# Shaping a nanobody interface on MazF

The target is the mRNA interferase MazF from Actinomycetes, a member of a family of bacterial toxins that cleave RNA. The site combines a largely hydrophobic face of strands, a neighbouring helix and loops bearing charged residues.

Target sequence: MGREKCQQGVVGTRLMHPIWLAQLDKTRPVLVLTREEVRAARDLVTVAPITSTVRGLSSEVVVGRRNGLDHESVVNLDSIATVPRKVLVRPLGGLLEEQEYDLTRAFQEAFDLAD

Starting nanobody (VHH) sequence: QVQLQESGGGLVQAGGSLRLSCAASERIDSILIIGWFRQGPGKEREFAAAIIPNLGITYYADSVKGRFTISRDNDKNTVYLQMNSLKPDDTAVYYCAAQPASTGRFVSLRSSYDYWGQGTQVTVSS

Predicted starting complex, target first:
Amino acid sequence: MGREKCQQGVVGTRLMHPIWLAQLDKTRPVLVLTREEVRAARDLVTVAPITSTVRGLSSEVVVGRRNGLDHESVVNLDSIATVPRKVLVRPLGGLLEEQEYDLTRAFQEAFDLAD
Amino acid sequence: QVQLQESGGGLVQAGGSLRLSCAASERIDSILIIGWFRQGPGKEREFAAAIIPNLGITYYADSVKGRFTISRDNDKNTVYLQMNSLKPDDTAVYYCAAQPASTGRFVSLRSSYDYWGQGTQVTVSS
């Protein structure tokens, strides 16, 4: 059971996870996992990579043009990074409501280690 | 470099409760992920629970869901594992583990815990 903060909304505000273009070792799209109010207060944000390499894993969340991307892609929640906020150079879009449910499930799958 | 110190282990009867603590030498909000692993007698070490502190997201192994709760106290640089409804099968050495924040590099959540505590014994008697 994971925390479903995106489905339960903060009092007075409901925030969706945004997708940004990030300037890392190369320019690539990322899903920003840090909530907006926390992000504004810190120099670092936690992100997951978005890639066009689809492996079909339960830890992947399908994203695409409805989210501001050029083509169908996946968020890979098996892999995360903490990066300076300044590397987020351009907003692309964000997750849709149904994809927020997929995100919660995929996080649980990413931590599904052997019992 | 993160140093971790577990405490709160001990002997408890089945059905009882115990709270483990993991004190970190770094601020909790500068740690990417911190979690609890356990190793029972003659068994391999297994994941129990984890938290990504900056996101407030928690995860649990199926074997402990509904009975264990991970939480944090940023002011004390401490993560807690509240264990309720304990069973003899929960007997194990419990390890706190962490991966500090890294800049510019993605790390795998399944294999990326570089820092480990010494462990604290939990024994659940029937």
């Amino acid at each position: 059971m994971g925390r479903e903060k995106c489905q339960q909304g903060v009092v007075g505000t409901r925030l969706m996870h945004p997708i940004w273009l990030a300037q890392l070792d190369k320019t690539r799209p990322v899903l920003v996992l840090t909530r907006e109010e926390v992000r504004a207060a810190r120099d670092l944000v936690t992100v997951a990579p978005i890639t066009s390499t689809v492996r079909g894993l339960s830890s992947e969340v399908v994203v695409g043009r409805r989210n501001g991307l050029d083509h169908e892609s996946v968020v890979n929640l098996d892999s995360i990074a903490t990066v300076p906020r300044k590397v987020l150079v351009r907003p692309l879009g964000g997750l849709l409501e149904e994809q927020e449910y997929d995100l919660t499930r995929a996080f649980q799958e990413a931590f599904d280690l052997a019992d | 470099q993160v140093q971790l110190q577990e405490s709160g282990g001990g002997l408890v009867q089945a059905g009882g409760s115990l709270r483990l603590s993991c004190a970190a030498s770094e601020r909790i909000d500068s740690i990417l992920i911190i979690g609890w692993f356990r190793q029972g007698p003659g068994k391999e070490r297994e994941f129990a629970a984890a938290i990504i502190p900056n996101l407030g997201i928690t995860y649990y192994a199926d074997s402990v869901k509904g009975r264990f709760t991970i939480s944090r106290d940023n002011d004390k640089n401490t993560v807690y594992l509240q264990m309720n409804s304990l069973k003899p099968d929960d007997t194990a050495v419990y390890y706190c583990a962490a991966q500090p924040a890294s800049t510019g590099r993605f790390v795998s959540l399944r294999s990326s815990y570089d820092y480990w505590g010494q462990g604290t014994q939990v024994t659940v008697s029937s």

Residues are numbered sequentially along each chain, without an antibody numbering scheme. Every structure and outcome here comes from computer prediction, not from experiment. Each variant is built on the current lead, initially the starting design, and compared with it.

## CDR3 and the surface around target I80

The CDR3 mutation L109Y ranks far worse. The original leucine packs against target D78, I80 and F111 while its backbone hydrogen-bonds to that of D78. With tyrosine, no reliable binding mode emerges, which suggests that this spot cannot accommodate a large ring with a polar tip.

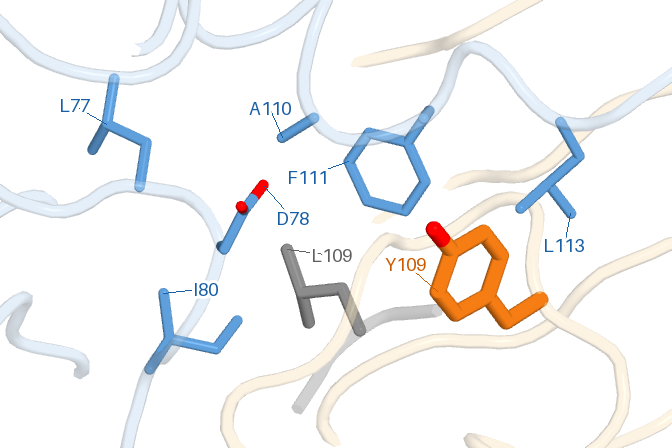
L109Y placed on the lead's pose near target D78, I80 and F111, with the old side chain gray, the new one orange and target residues blue. Only one of the repeated predictions is pictured each time, with dashes for its possible hydrogen bonds; the text goes by what most predictions agree on, which may be fewer bonds.

I33Y/A50I/L109Y is expected to be a much weaker binder. In the lead, binder I33 and L109 both rest on target F111, and A50 grazes it. Enlarging all three may crowd that ring, and the complex cannot be modelled with confidence. L109Y does this alone, however, so the other mutations cannot be judged.

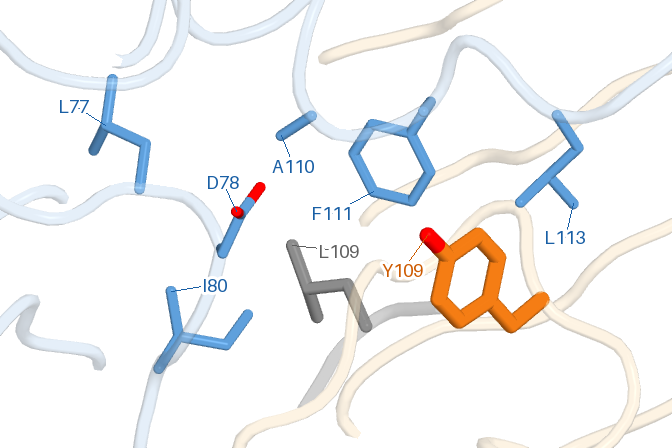
L109Y from the triple variant, placed on the lead's pose beside target D78, I80 and F111.

With R105M, predicted affinity is lower. Arginine and methionine alike only brush target I80 and A81. Elsewhere, binder G104 gains a backbone hydrogen bond to target T82 and L109 reaches target F107, while A101 loses its packing on T82. These mixed shifts do not explain the drop.

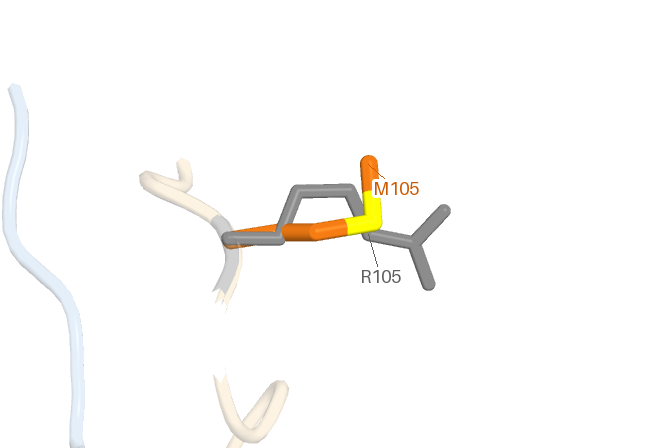
R105M, with no target residue near enough to be drawn.

S102K is predicted to be very harmful. The small CDR3 serine makes only glancing contact with target T82 and V83, yet the lysine variant has no dependable pose. A long, charged side chain may fit poorly here or disturb the loop's shape.

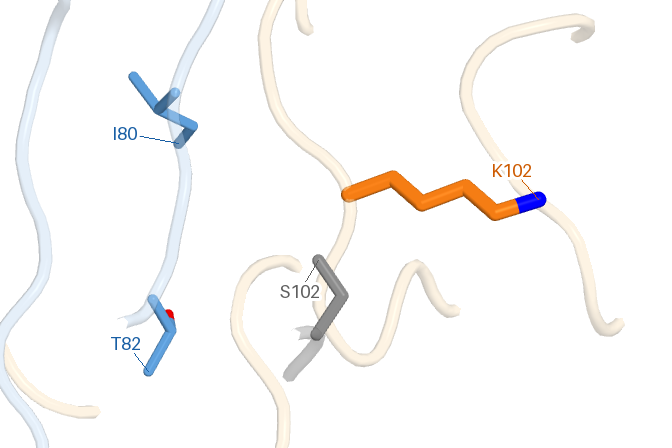
S102K overlaid on the lead's pose, with target I80 and T82.

## CDR2 and the hydrophobic core

The predicted effect of I57P/L109N is strongly negative. Binder I57 in CDR2 normally packs on target F107, and L109 covers target I80 and F111. Proline restricts the backbone, while asparagine brings a polar amide to a greasy surface. Either could account for the uncertain placement of this variant.

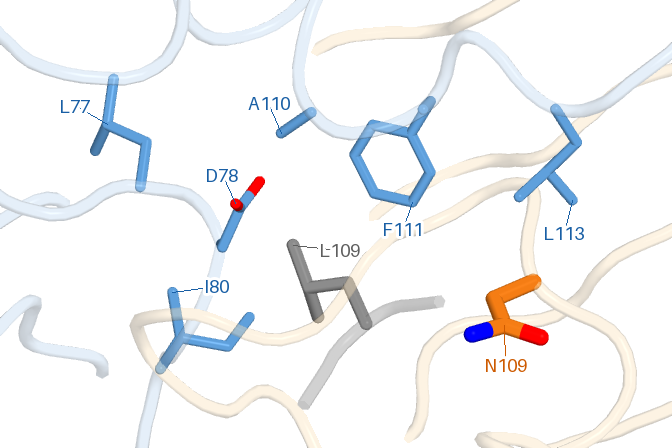
L109N overlaid on the lead's pose among target D78, I80 and F111.

L55E/S102F/F106Y ranks much worse. In the lead, binder L55 lies against target L33, T34 and T46, S102 skims target T82, and F106 nestles among target L24, V47, A48, P49 and S79 to A81. The variant adds charge, bulk and a hydroxyl at once and yields no trustworthy complex, so the cause remains open.

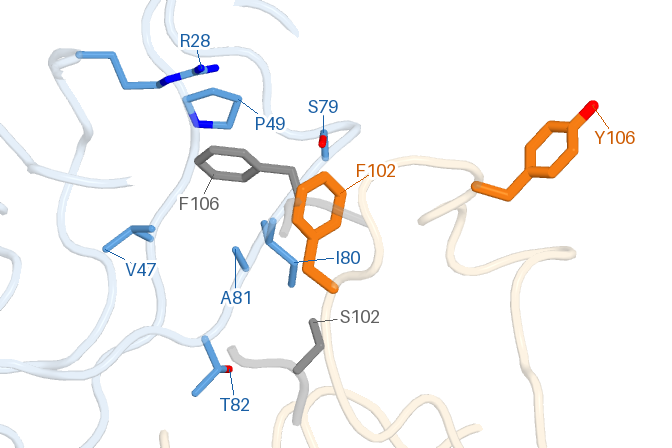
F106Y and S102F placed on the lead's pose, near target V47, P49, I80 and T82.

F106Y alone is expected to be a weaker binder. Tyrosine keeps most of the phenylalanine's contacts but loses target V47, and its hydroxyl probably suits this nonpolar pocket poorly. A new backbone hydrogen bond from binder G104 to target T82 and packing of L109 on target F107 do not compensate.

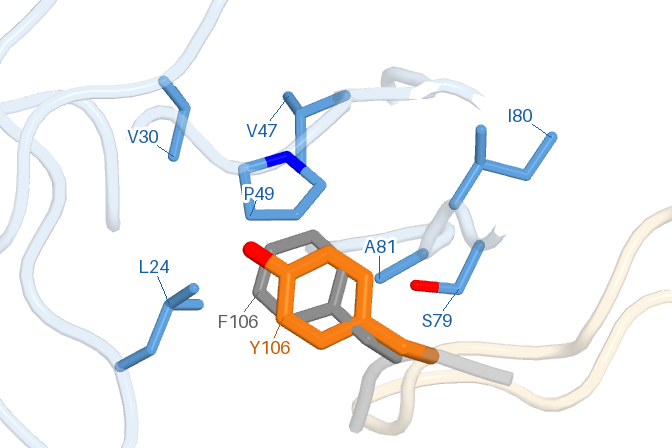
F106Y surrounded by target L24, V47, P49 and I80.

## The rim near target D78 and the helix

Predicted affinity is far lower for S30N/S108N. Binder S30 in CDR1 has no consistent target contact, and S108 in CDR3 only grazes target D78. With both asparagines present the pose becomes unreliable, a result these sparse contacts do not explain.

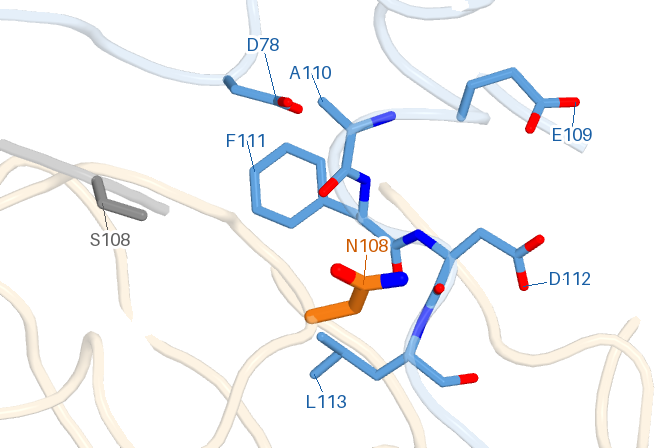
S108N laid onto the lead's pose, with target D78, A110 and F111.

R110Q is predicted to be severely harmful. The binder's arginine forms a salt bridge with target D78 and packs on target L113. Neutral glutamine cannot form that bridge, and no credible pose is found. The lost charge may matter in this setting, although one substitution cannot show that the position requires it.

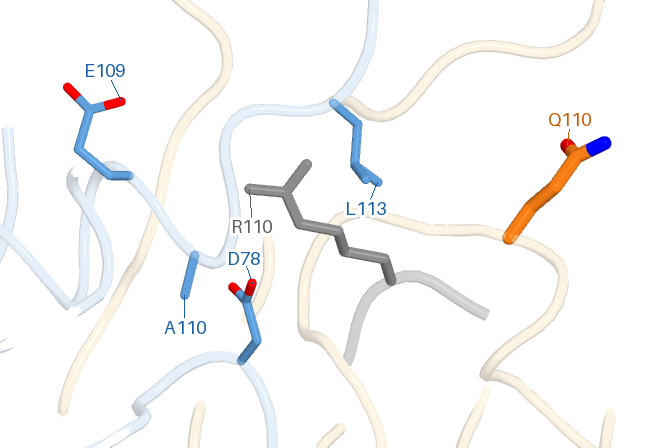
R110Q laid onto the lead's pose beside target D78 and L113.

Y59S/T103E/R110G ranks better and becomes the current lead. Binder Y59 packed on target F107 and F111; the smaller serine keeps F111 and hydrogen-bonds to target D112. E103 gives up the threonine's faint contact with target T82 and P84. G110 loses the salt bridge and merely brushes target A114 and D115, so that bridge is dispensable in this combination.

Meanwhile, binder I52 gains packing on target F107, I57 on F111, and framework F47 on D115. Removing bulky side chains may let the nanobody settle closer to the helix, but no single mutation can take the credit.

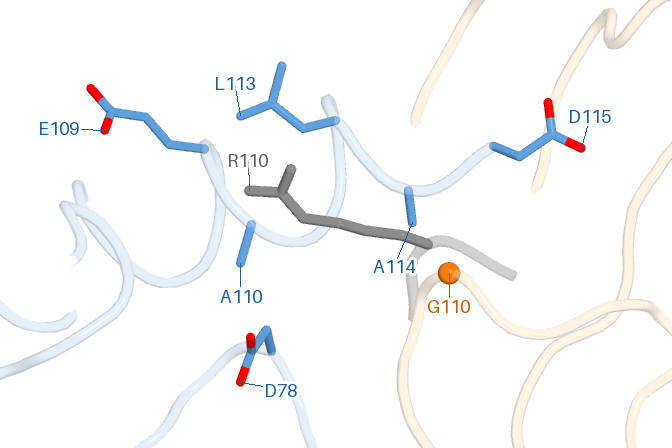
R110G with target D78, L113, A114 and D115.

## The central pocket and the neighbouring loops

I52V/F106M has a large negative predicted effect. Binder I52 spans target I80, F107 and F111, whereas valine retains only F111. Methionine at 106 keeps target P49, I80 and A81 but loses L24, R28, V47, A48 and S79. Both replacements are hydrophobic, so size and shape probably matter as well.

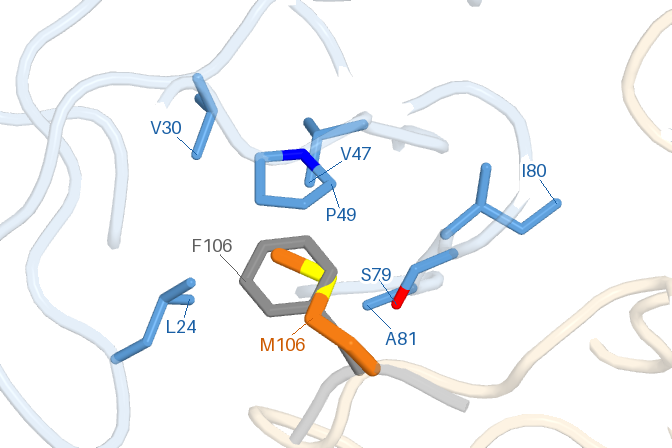
F106M amid target L24, V47, P49 and I80.

On the current lead, R105M is predicted to be helpful, and it is carried forward. Once again, either side chain only skims target I80 and A81, so the contacts offer no explanation. The same mutation ranked worse on the starting design: its effect appears to depend on the surrounding sequence.

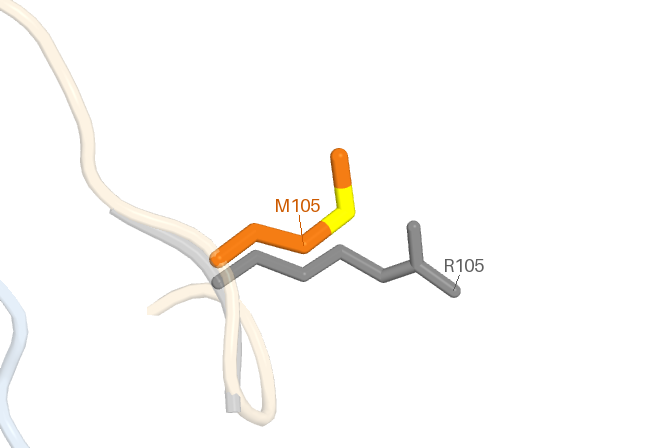
R105M, where no target residue lies close enough to appear.

S30N/L55Y/G104Y ranks far below the current lead. Binder S30 had grazed target L44, G104 had brushed target L24, D25 and V83, and L55 had packed on target L33, T34, T46 and F107. The variant cannot be placed reliably. Tyrosine may be too bulky for the leucine's niche, but the three changes cannot be separated.

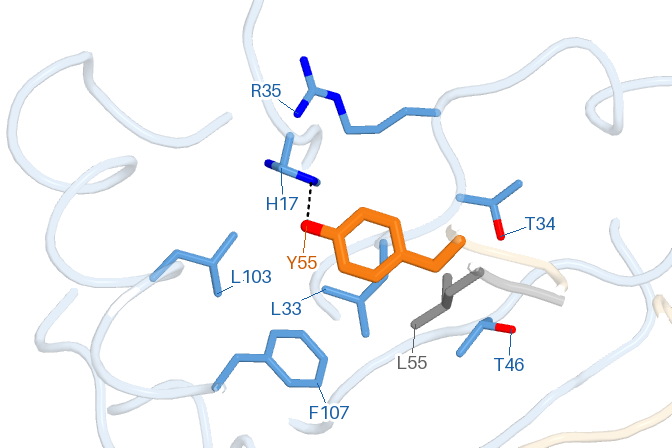
L55Y near target L33, T34, T46 and F107.

N54S/L109K/G110F is expected to bind far more weakly. In the lead, binder N54 hydrogen-bonds to target T34, T46 and R42, L109 packs on target D78, I80, F107, A110 and F111, and G110 makes no lasting contact. Serine shortens a polar anchor, lysine charges a hydrophobic spot and phenylalanine adds bulk. Any of these could explain the lack of a convincing pose.

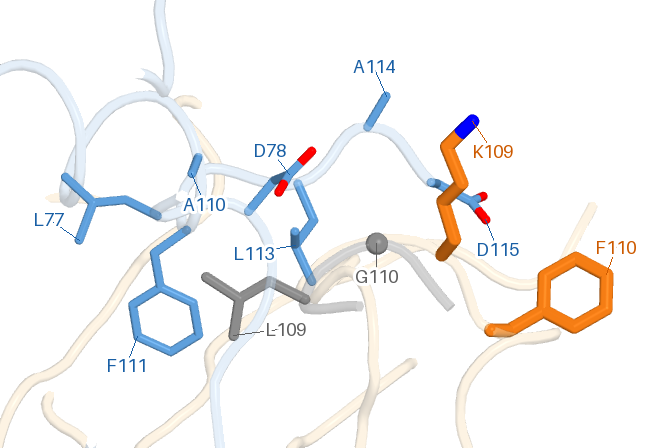
L109K and G110F superimposed on the lead's pose, with target D78, A110, F111 and L113.

The predicted effect of S30K/G104R is positive, making this variant the current lead. Binder K30 packs on target L44, which serine only grazed. R104 turns a loose approach to target L24, D25 and V83 into a backbone-to-backbone hydrogen bond with D25. Binder D29 also comes close to the like-charged target D43, a possible cost. Added positive charge may suit these acidic loops, though neither new residue forms a salt bridge and neither mutation is tested alone.

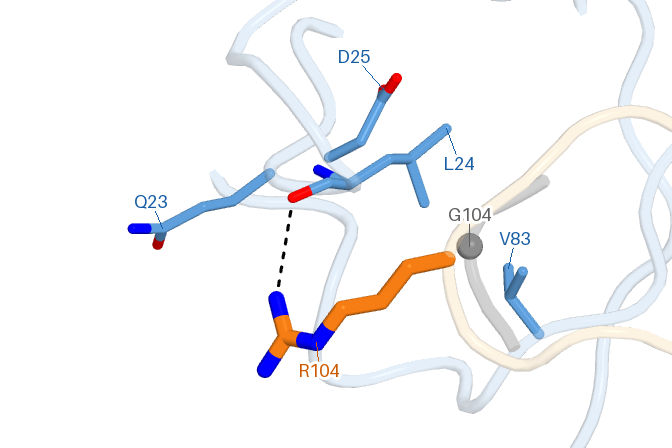
G104R beside target Q23, L24, D25 and V83.

## CDR2 against the strand and helix

N54L lowers predicted affinity sharply. The binder's asparagine hydrogen-bonds to target T34 and T46, while leucine instead packs on target R42, L44 and V45. Binder A101 regains target T82 and D29 moves away from target D43, yet the variant still falls behind. The extra packing apparently cannot replace well-placed hydrogen bonds.

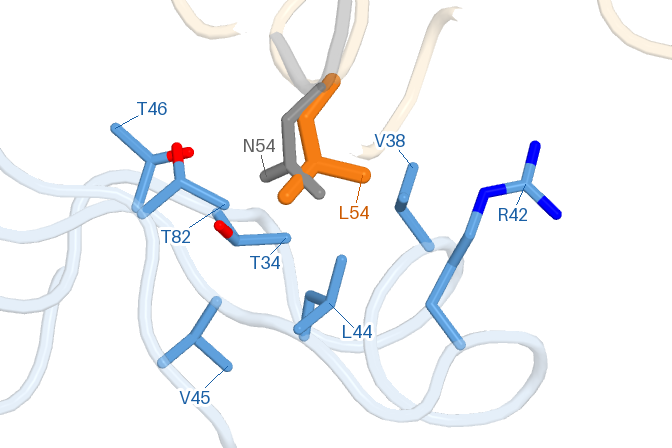
N54L among target T34, R42, L44, V45 and T46.

I52V/I57V ranks much worse. Each mutation removes just one carbon. Binder V52 keeps target I80 and F111 but loses F107, while V57 still touches F107 and F111. Binder I33 also loses F111, and S59 loses a hydrogen bond to target D115. Although F106 gains target S79 and the D29 repulsion eases, the shorter side chains seem to loosen the fit against the helix.

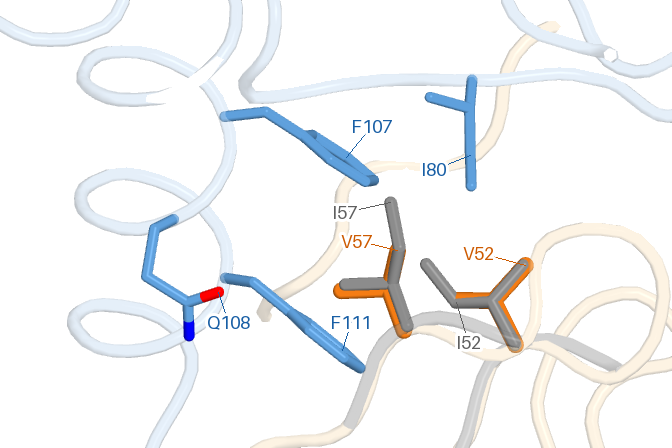
I52V and I57V with target I80, F107, Q108 and F111.

## The resulting interface

The best design carries S30K/Y59S/T103E/G104R/R105M/R110G. It ranks far better than the starting nanobody, and its interface is predicted with confidence.

Final sequence: QVQLQESGGGLVQAGGSLRLSCAASERIDKILIIGWFRQGPGKEREFAAAIIPNLGITSYADSVKGRFTISRDNDKNTVYLQMNSLKPDDTAVYYCAAQPASERMFVSLGSSYDYWGQGTQVTVSS

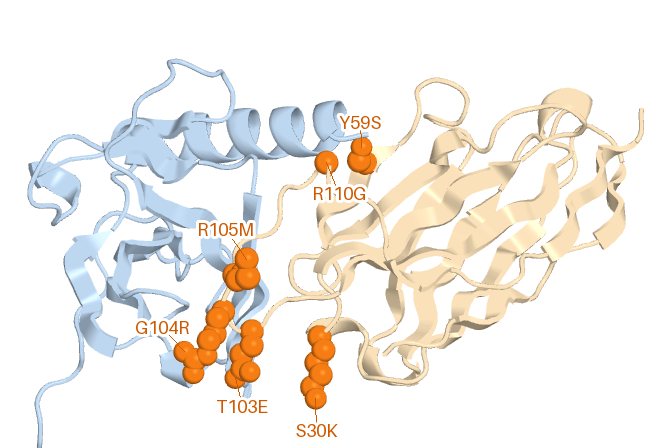
The whole final complex, with the target pale blue, the binder pale orange and side chains that differ from the start as orange spheres.

The predictions favor a closely fitted hydrophobic core. Binder F106 fills the pocket around target L24, V47 and P49, where phenylalanine does better than tyrosine. L109, I52, I57 and I33 supply branched aliphatic side chains around target F111, with some also reaching I80 or F107, and L55 covers the adjoining patch at target L33.

Polar contacts frame this core. Asparagine is favored at binder 54 for its hydrogen bonds to target T34 and T46, and the backbones of R104, V107 and L109 pair with target D25, I80 and D78. In CDR1, R27 and D29 form salt bridges with target D43 and R42, although neither is tested by mutation.

The predicted gains come at the rim: small residues at binder 59 and 110 together with E103, then methionine at 105 in that background, then long basic side chains at 30 and 104 as a pair. The predictions argue against tyrosine at 106 or 109, leucine at 54, lysine at 102 and glutamine at 110. Combined variants also counsel against shortening I52 or putting polar residues at 109.